The target is the autoproteolytic subunit of translesion error-prone DNA polymerase V from Sphingobacteriales: MKEITLYKRGTAHTLIPLYAEAIHAGFESPAADYEEARIDLNDYVSKYPAATFFARVTGECMTGSGIYPNDLLVVDKSLTPQQGDIVVGIIDNEFILRSYFKQGNKEYLMPDNNYFKPIERSEVSHFEIWGVVPHSVLDQRRRNGARINRFEQALRR

The starting design is a minibinder of 64 residues: SNEVIILLPGFEQFYLEISEDGKSVEIYDIEDDDALVAESNIEGMGPSEIIDFAFEVAEAVENQ

The predicted pose of the binder on its target:
Amino acid sequence: MKEITLYKRGTAHTLIPLYAEAIHAGFESPAADYEEARIDLNDYVSKYPAATFFARVTGECMTGSGIYPNDLLVVDKSLTPQQGDIVVGIIDNEFILRSYFKQGNKEYLMPDNNYFKPIERSEVSHFEIWGVVPHSVLDQRRRNGARINRFEQALRR
Amino acid sequence: SNEVIILLPGFEQFYLEISEDGKSVEIYDIEDDDALVAESNIEGMGPSEIIDFAFEVAEAVENQ
């Protein structure tokens, strides 16, 4: 079915310039300024904007690769996974973040964090890769606490 | 639980999930306490088709 069921939205709504609103012909508004800023970021992190979506990290499975909760990932659904690529996929209707790793005839979704276990394709009934992550945007301010702690240790206070 | 939240460029206040039965995409509004604002059947769709369709769903939510 291709029908869309819409539910009533709440009244607490912050008006944010969106591409849909900025597409209206003849509209002269602050949305044009916001759209230009977004285009600059999108151009920097995406070669194929039509094939790109974003993912906000909520888990810790890739911290060894420097990816932490609240980081923003650029996901390119047009790329075919290569050995070692970080991918966003779905297993049992849950989105996962792992590195693609093929060894012999086996395919793995590898964590980069020893507290997480590898996932082998044969061990799951529904395993689909939705896209490859060529870029990540780190939330540097959320890293301040850990960074400050390392500096204090280095200074031996 | 999900290790990422899927966002759509131009519609970043919304995120998507796949229903527990795997048959629907669900759109939630981050700015409205994660309220479910749209749902649509995705049976027979691959990942690329689901993402493209999610943009259509997000646009429909904005236009009401």

The binder's first strand, V4 to L7, pairs its backbone with target F54 and R56. Just before it, binder E3 hydrogen-bonds to the target's backbone and forms a salt bridge with target R98. The fourth strand pairs with target T5 and Y7, while the helix rests against target I4, F53, K77 and W130. All structures and binding changes here are computed, not measured. Each step mutates the current lead, the best binder so far.

What happens with V4R and E12P? Binder V4, in the first strand, nestles against target A55, F95 and L97, while loop residue E12 grazes target F54.

Predicted affinity falls sharply, and the starting design stays. The variant cannot be placed reliably on the target. Forcing a long, charged arginine into a hydrophobic site is a plausible cause, though the proline may also distort its loop.

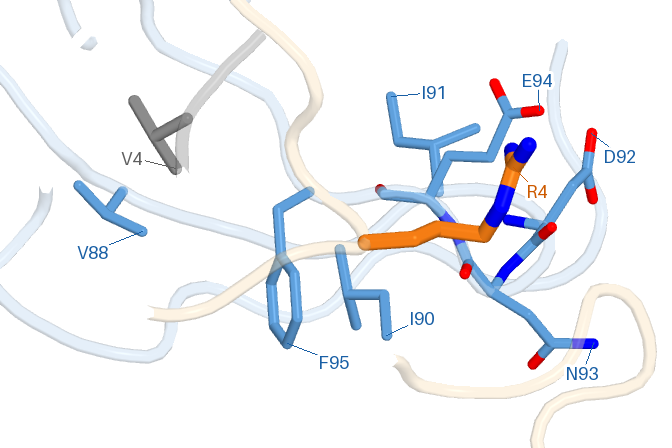
V4R overlaid on the earlier pose near target V88, I90 and F95, with the old side chain gray, the new one orange and target residues blue. Throughout, dashed lines are the polar contacts of just the one model drawn; the text goes by what most predictions agree on, which may be fewer bonds.

How does the binder fare with I5L, F14Y and S24D? Its I5 pairs with target R56 and touches target T58, F14 on the second strand brushes target R9, and S24 on the third has no lasting contact.

Predicted binding is improved, and this becomes the current lead. L5 keeps the same partners, Y14 hydrogen-bonds to target R9, and D24 stays off the interface. Elsewhere, contacts form with target K2 and Y7, while binder P9 and I18 lose some packing. The tyrosine hydroxyl may help, but its effect cannot be separated from the other mutations.

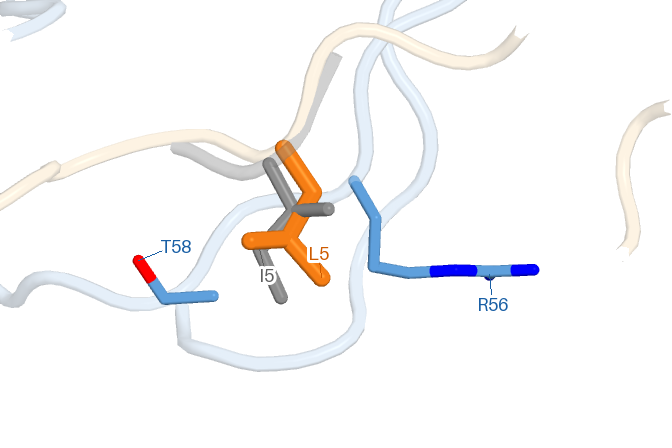
I5L beside target R56 and T58.

What does P9V do? This binder proline follows the first strand and now only skims target F53.

Predicted affinity is much lower, and the mutation is dropped. No dependable bound arrangement emerges. Proline restricts the backbone, so it may hold the loop in a shape that lets the neighboring strand dock.

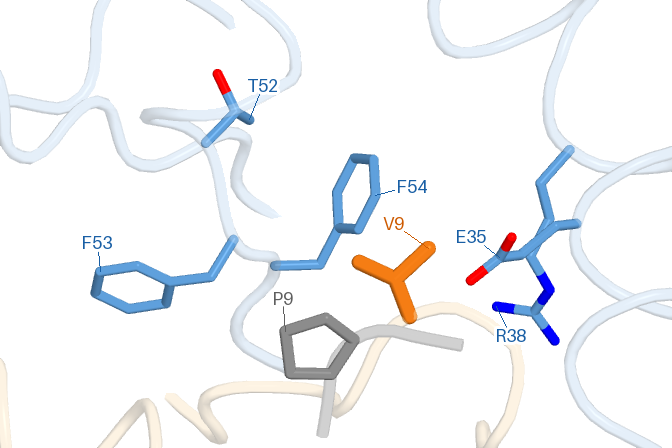
P9V overlaid on the earlier pose near target T52, F53 and F54.

What about L7F? Binder L7, in the first strand, pairs with the backbone of target F54 and lies against target F54 and A55.

The mutation is computed to be unfavorable, so leucine stays. F7 retains the pairing and packing with target F54 but loses target A55, and the binder's C-terminal end gives up bonds to target Y7 and R9. A rigid ring probably fits here less well than leucine.

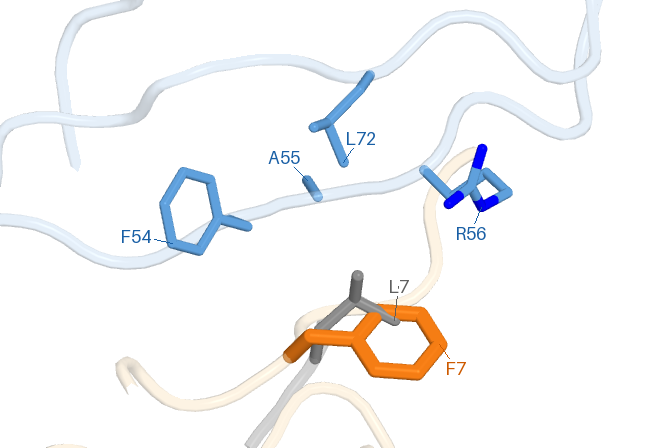
L7F among target F54, A55, R56 and L72.

What follows from L16Y and G22T? Binder L16, on the second strand, meets target F95 and W130, and loop residue G22 lightly touches target N93.

Predicted binding is reduced, and neither mutation is kept. The binder shifts, and neither new residue holds a contact with the target. Tyrosine may be too large or polar for that aromatic patch, or the loop may need glycine's flexibility.

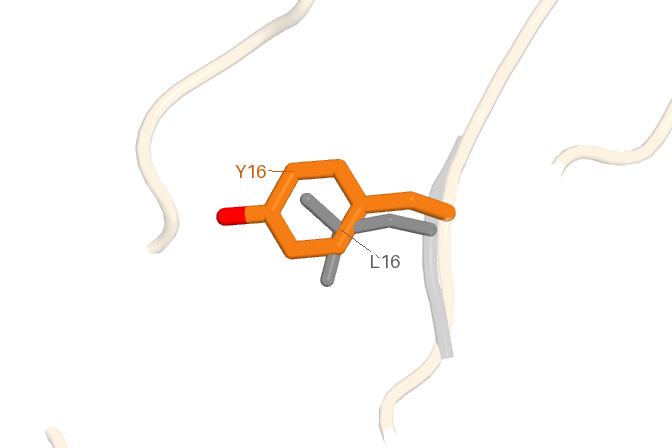
L16Y, with the old binder overlaid on the new pose and no target residue near enough to show.

What is the effect of E20D with F53Y? The backbone of binder loop residue E20 bonds to target N93, and the binder's own F53, on the helix, leans on target K2 and I4.

Predicted affinity rises, and both mutations join the current lead. D20 keeps the backbone bond, Y53 rests on target K2 alone, and binder P9 regains target F54. A more polar ring may suit the lysine's surroundings, but the contacts do not establish which mutation helps.

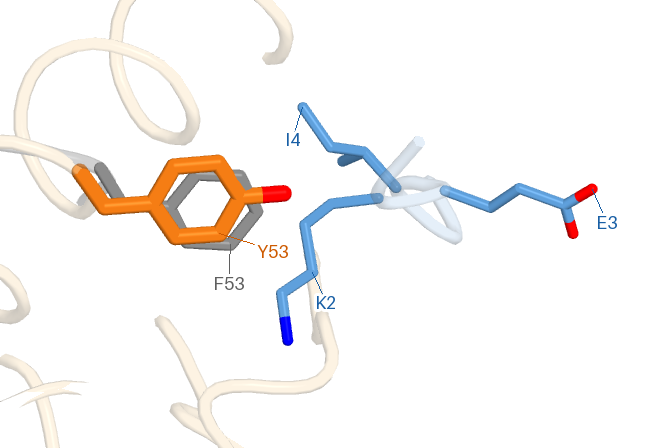
F53Y next to target K2, E3 and I4.

Does V37A make a difference? Binder V37, in the fourth strand, pairs its backbone with target Y7.

Predicted affinity is lower, so valine is retained. A37 makes the same pairing, while binder P9 loses target F54 and salt bridges appear elsewhere. These mixed changes give no clear explanation, though alanine's weaker preference for strands could matter.

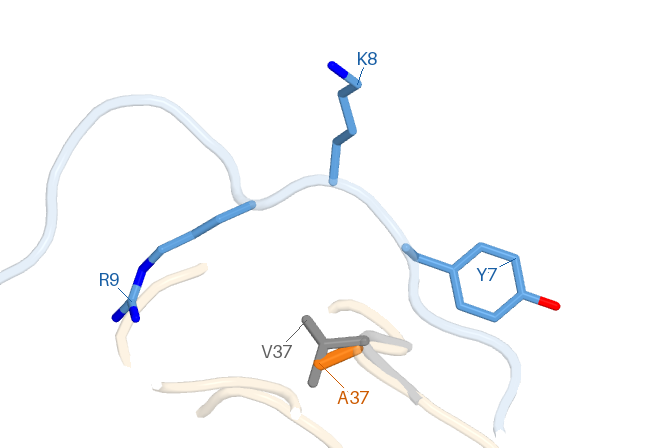
V37A alongside target Y7, K8 and R9.

How do Y14L, I50M and Y53Q act together? Binder Y14 now just brushes target R9 and T11, while on the helix I50 sits against target W130 and Y53 against target K2.

Predicted binding is greatly reduced, and the current lead stands. L14 has no stable partner, M50 still meets target W130, and Q53 only grazes target K2 and I4. Binder N41 also loses its hydrogen bonds to target K2. A looser hold on the target's N-terminus may contribute, although no single mutation can be blamed.

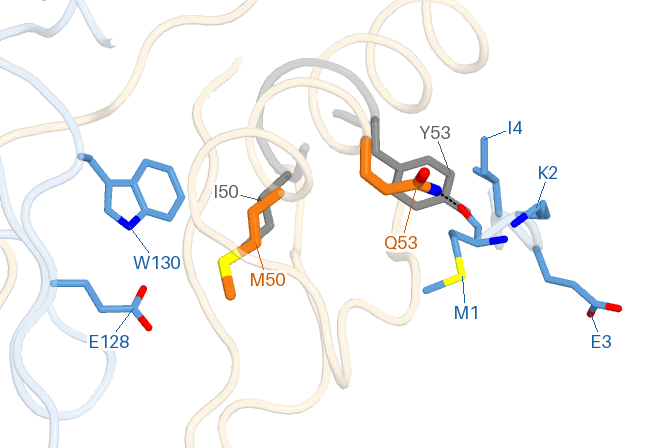
Y53Q and I50M with target K2, I4, E128 and W130.

What comes of N2D, D29E and S48E? Near the binder's N-terminus, N2 hydrogen-bonds to target T58 and the backbone of target F95. D29 on the third strand has no regular partner, and helix residue S48 bonds to target K77.

This step is computed to be strongly unfavorable and is discarded. D2 keeps target T58 but loses target F95, perhaps because aspartate lacks asparagine's side-chain hydrogen-bond donor. E48 lies near the like charge of target E128. Together these probably outweigh the new salt bridge from E29 to target K8.

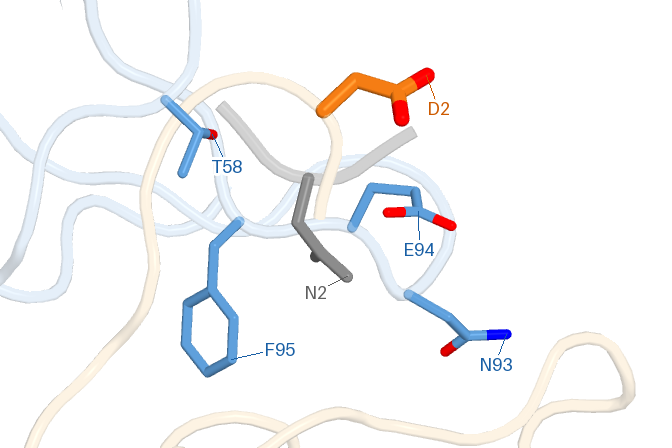
N2D near target T58, N93, E94 and F95.

What happens with M45E and I51R? Binder loop residue M45 touches target K2, and I51 on the helix fits against target F53, K77 and W130.

Predicted affinity falls steeply, so both are left behind. E45 forms a salt bridge with target K2. R51 keeps target F53 and reaches target A50, bonding to its backbone, but leaves target K77 and W130. The new polar contacts seem a poor exchange for hydrophobic packing.

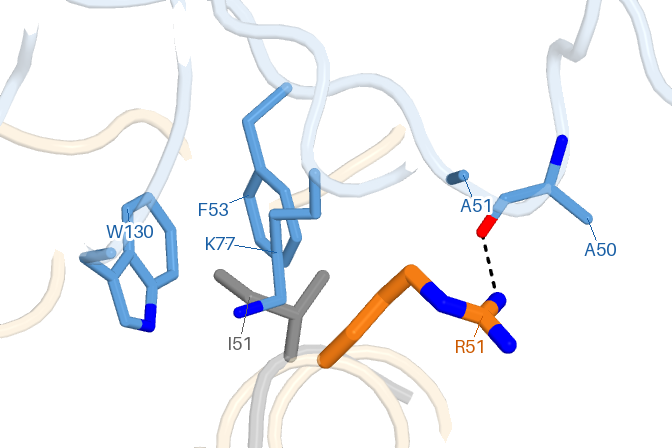
I51R among target A50, F53, K77 and W130.

How does the binder respond to Q13A and E56I? Its loop residue Q13 bonds to the backbone of target T11 and A12 and rests against the latter, while helix residue E56 has no persistent contact.

Predicted affinity is far lower, and the current lead is kept. A13 loses those contacts, and I56 meets target I23. Removing glutamine's hydrogen bonds may cost more than the new packing returns, though neither mutation is tested alone.

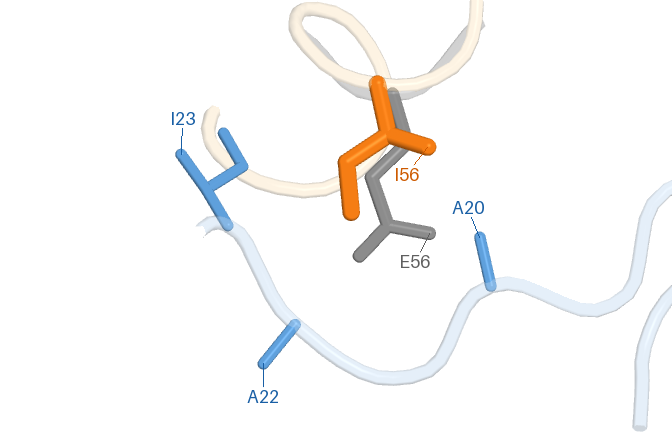
E56I near target A20, A22 and I23, with the old binder overlaid on the new pose.

What does D20T change? This binder loop residue bonds to target N93 through its backbone.

Predicted binding is reduced, and aspartate stays. T20 makes the same bond, as glutamate does, so that contact does not explain the result. The side chain may instead influence the loop's shape.

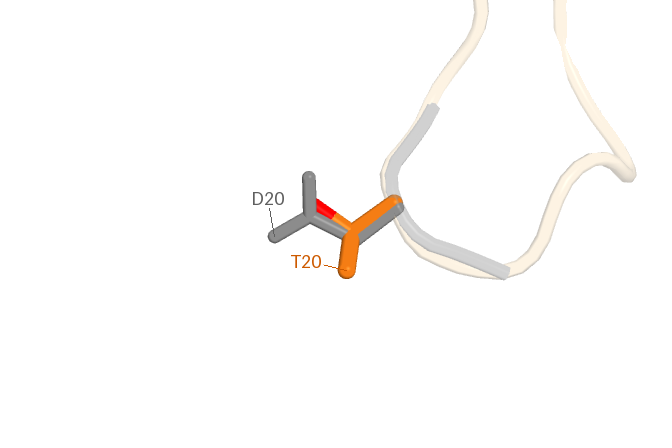
D20T, with no target residue near enough to show.

What about Q64W, at the binder's C-terminus? The glutamine lies against target L6.

Predicted affinity falls, and the mutation is not adopted. W64 spreads across target L6, Y7 and K8, so the contacts offer no evident reason for the loss. Touching more of the target need not mean fitting it better.

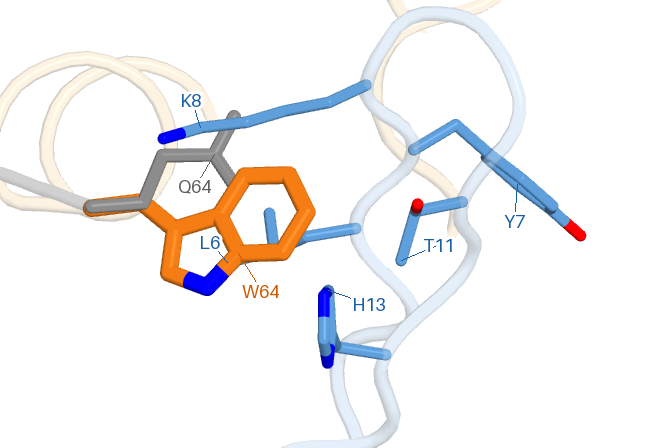
Q64W by target L6, Y7 and K8, with the old binder overlaid on the new pose.

Where do G10P, Y14W and I51V take the design? The backbone of binder loop residue G10 bonds to target H13, Y14 skims target R9 and T11, and I51 contacts target F53, K77 and W130.

The combination is computed to be highly unfavorable and is set aside. P10 loses the bond, W14 touches target G10, and V51 reaches only target W130. Valine may be too short to fill the site, and proline may strain the loop, but their shares are unknown.

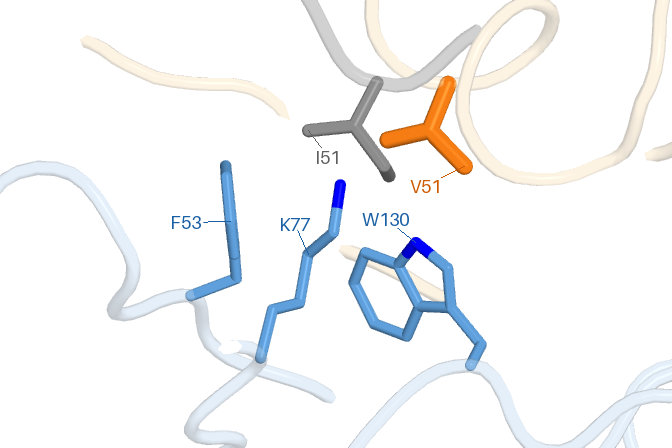
I51V with target F53, K77 and W130.

Does A58L matter? This alanine on the binder's helix makes no sustained contact with the target.

Predicted affinity is higher, and L58 enters the current lead. Leucine has no sustained target contact either, so the interface does not explain the gain. It might improve packing within the binder and steady the helix.

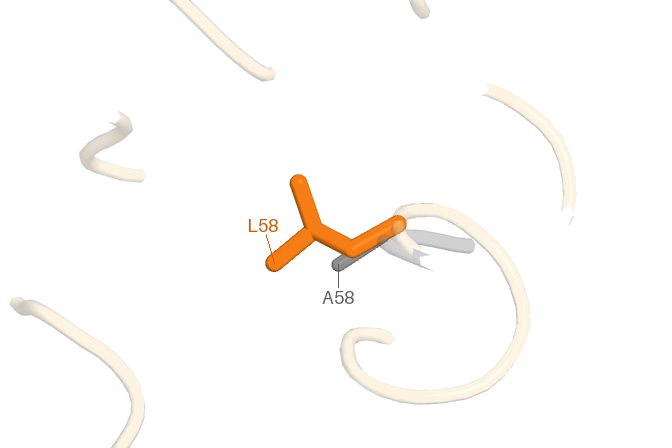
A58L, with no target residue close enough to appear.

What does L7Y do? In the current lead, binder L7 both pairs with and rests against target F54.

Predicted binding is sharply reduced, and leucine remains. The tyrosine preserves the backbone pairing, but its packing moves from target F54 to target R56. Since phenylalanine also lowers predicted affinity, this site appears to prefer an aliphatic side chain to a ring.

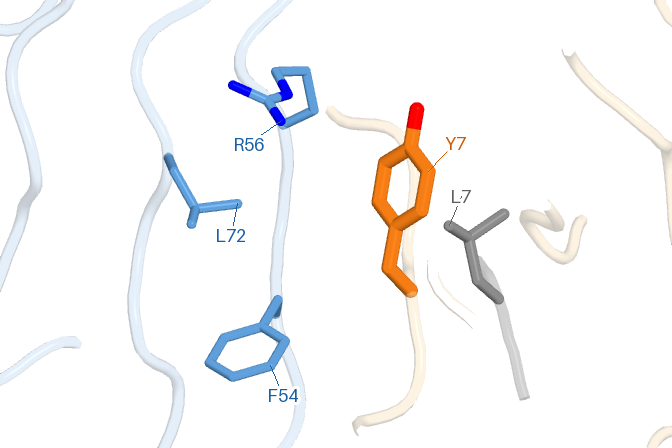
L7Y among target F54, R56 and L72.

The best design overall carries I5L, F14Y, E20D, S24D, F53Y and A58L, and its predicted affinity is much higher than at the start: SNEVLILLPGFEQYYLEISDDGKDVEIYDIEDDDALVAESNIEGMGPSEIIDYAFEVLEAVENQ

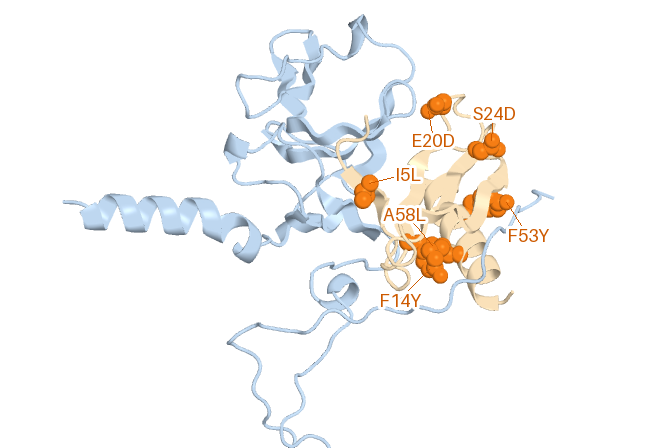
The whole final complex, with the target pale blue, the binder pale orange and side chains that differ from the start as orange spheres.

What, then, does this target want from a binder? The predictions favor backbone pairing in two places: binder L5 and L7 with target R56 and F54, and binder V37 and E39 with target Y7 and T5. They also favor aliphatic side chains on the target's hydrophobic face, with binder V4 against target A55 and L97, L7 against target F54, L16 against target F95, and I51 against target F53 and W130.

Around that core, the favored design keeps a hydrogen-bond donor at binder N2, acidic E3 and D52 facing target R98 and K77, a small polar S48, and tyrosines at 14 and 53. Many of these choices are tested only in groups, and E3 and D52 are never varied. Single mutations support binder L7, P9, D20, V37, L58 and Q64, several perhaps through the binder's own shape.

The predictions argue against aromatic rings at binder position 7, valine at 9 and tryptophan at 64. More tentatively, they discourage arginine at 4 or 51 and an added negative charge near target E128.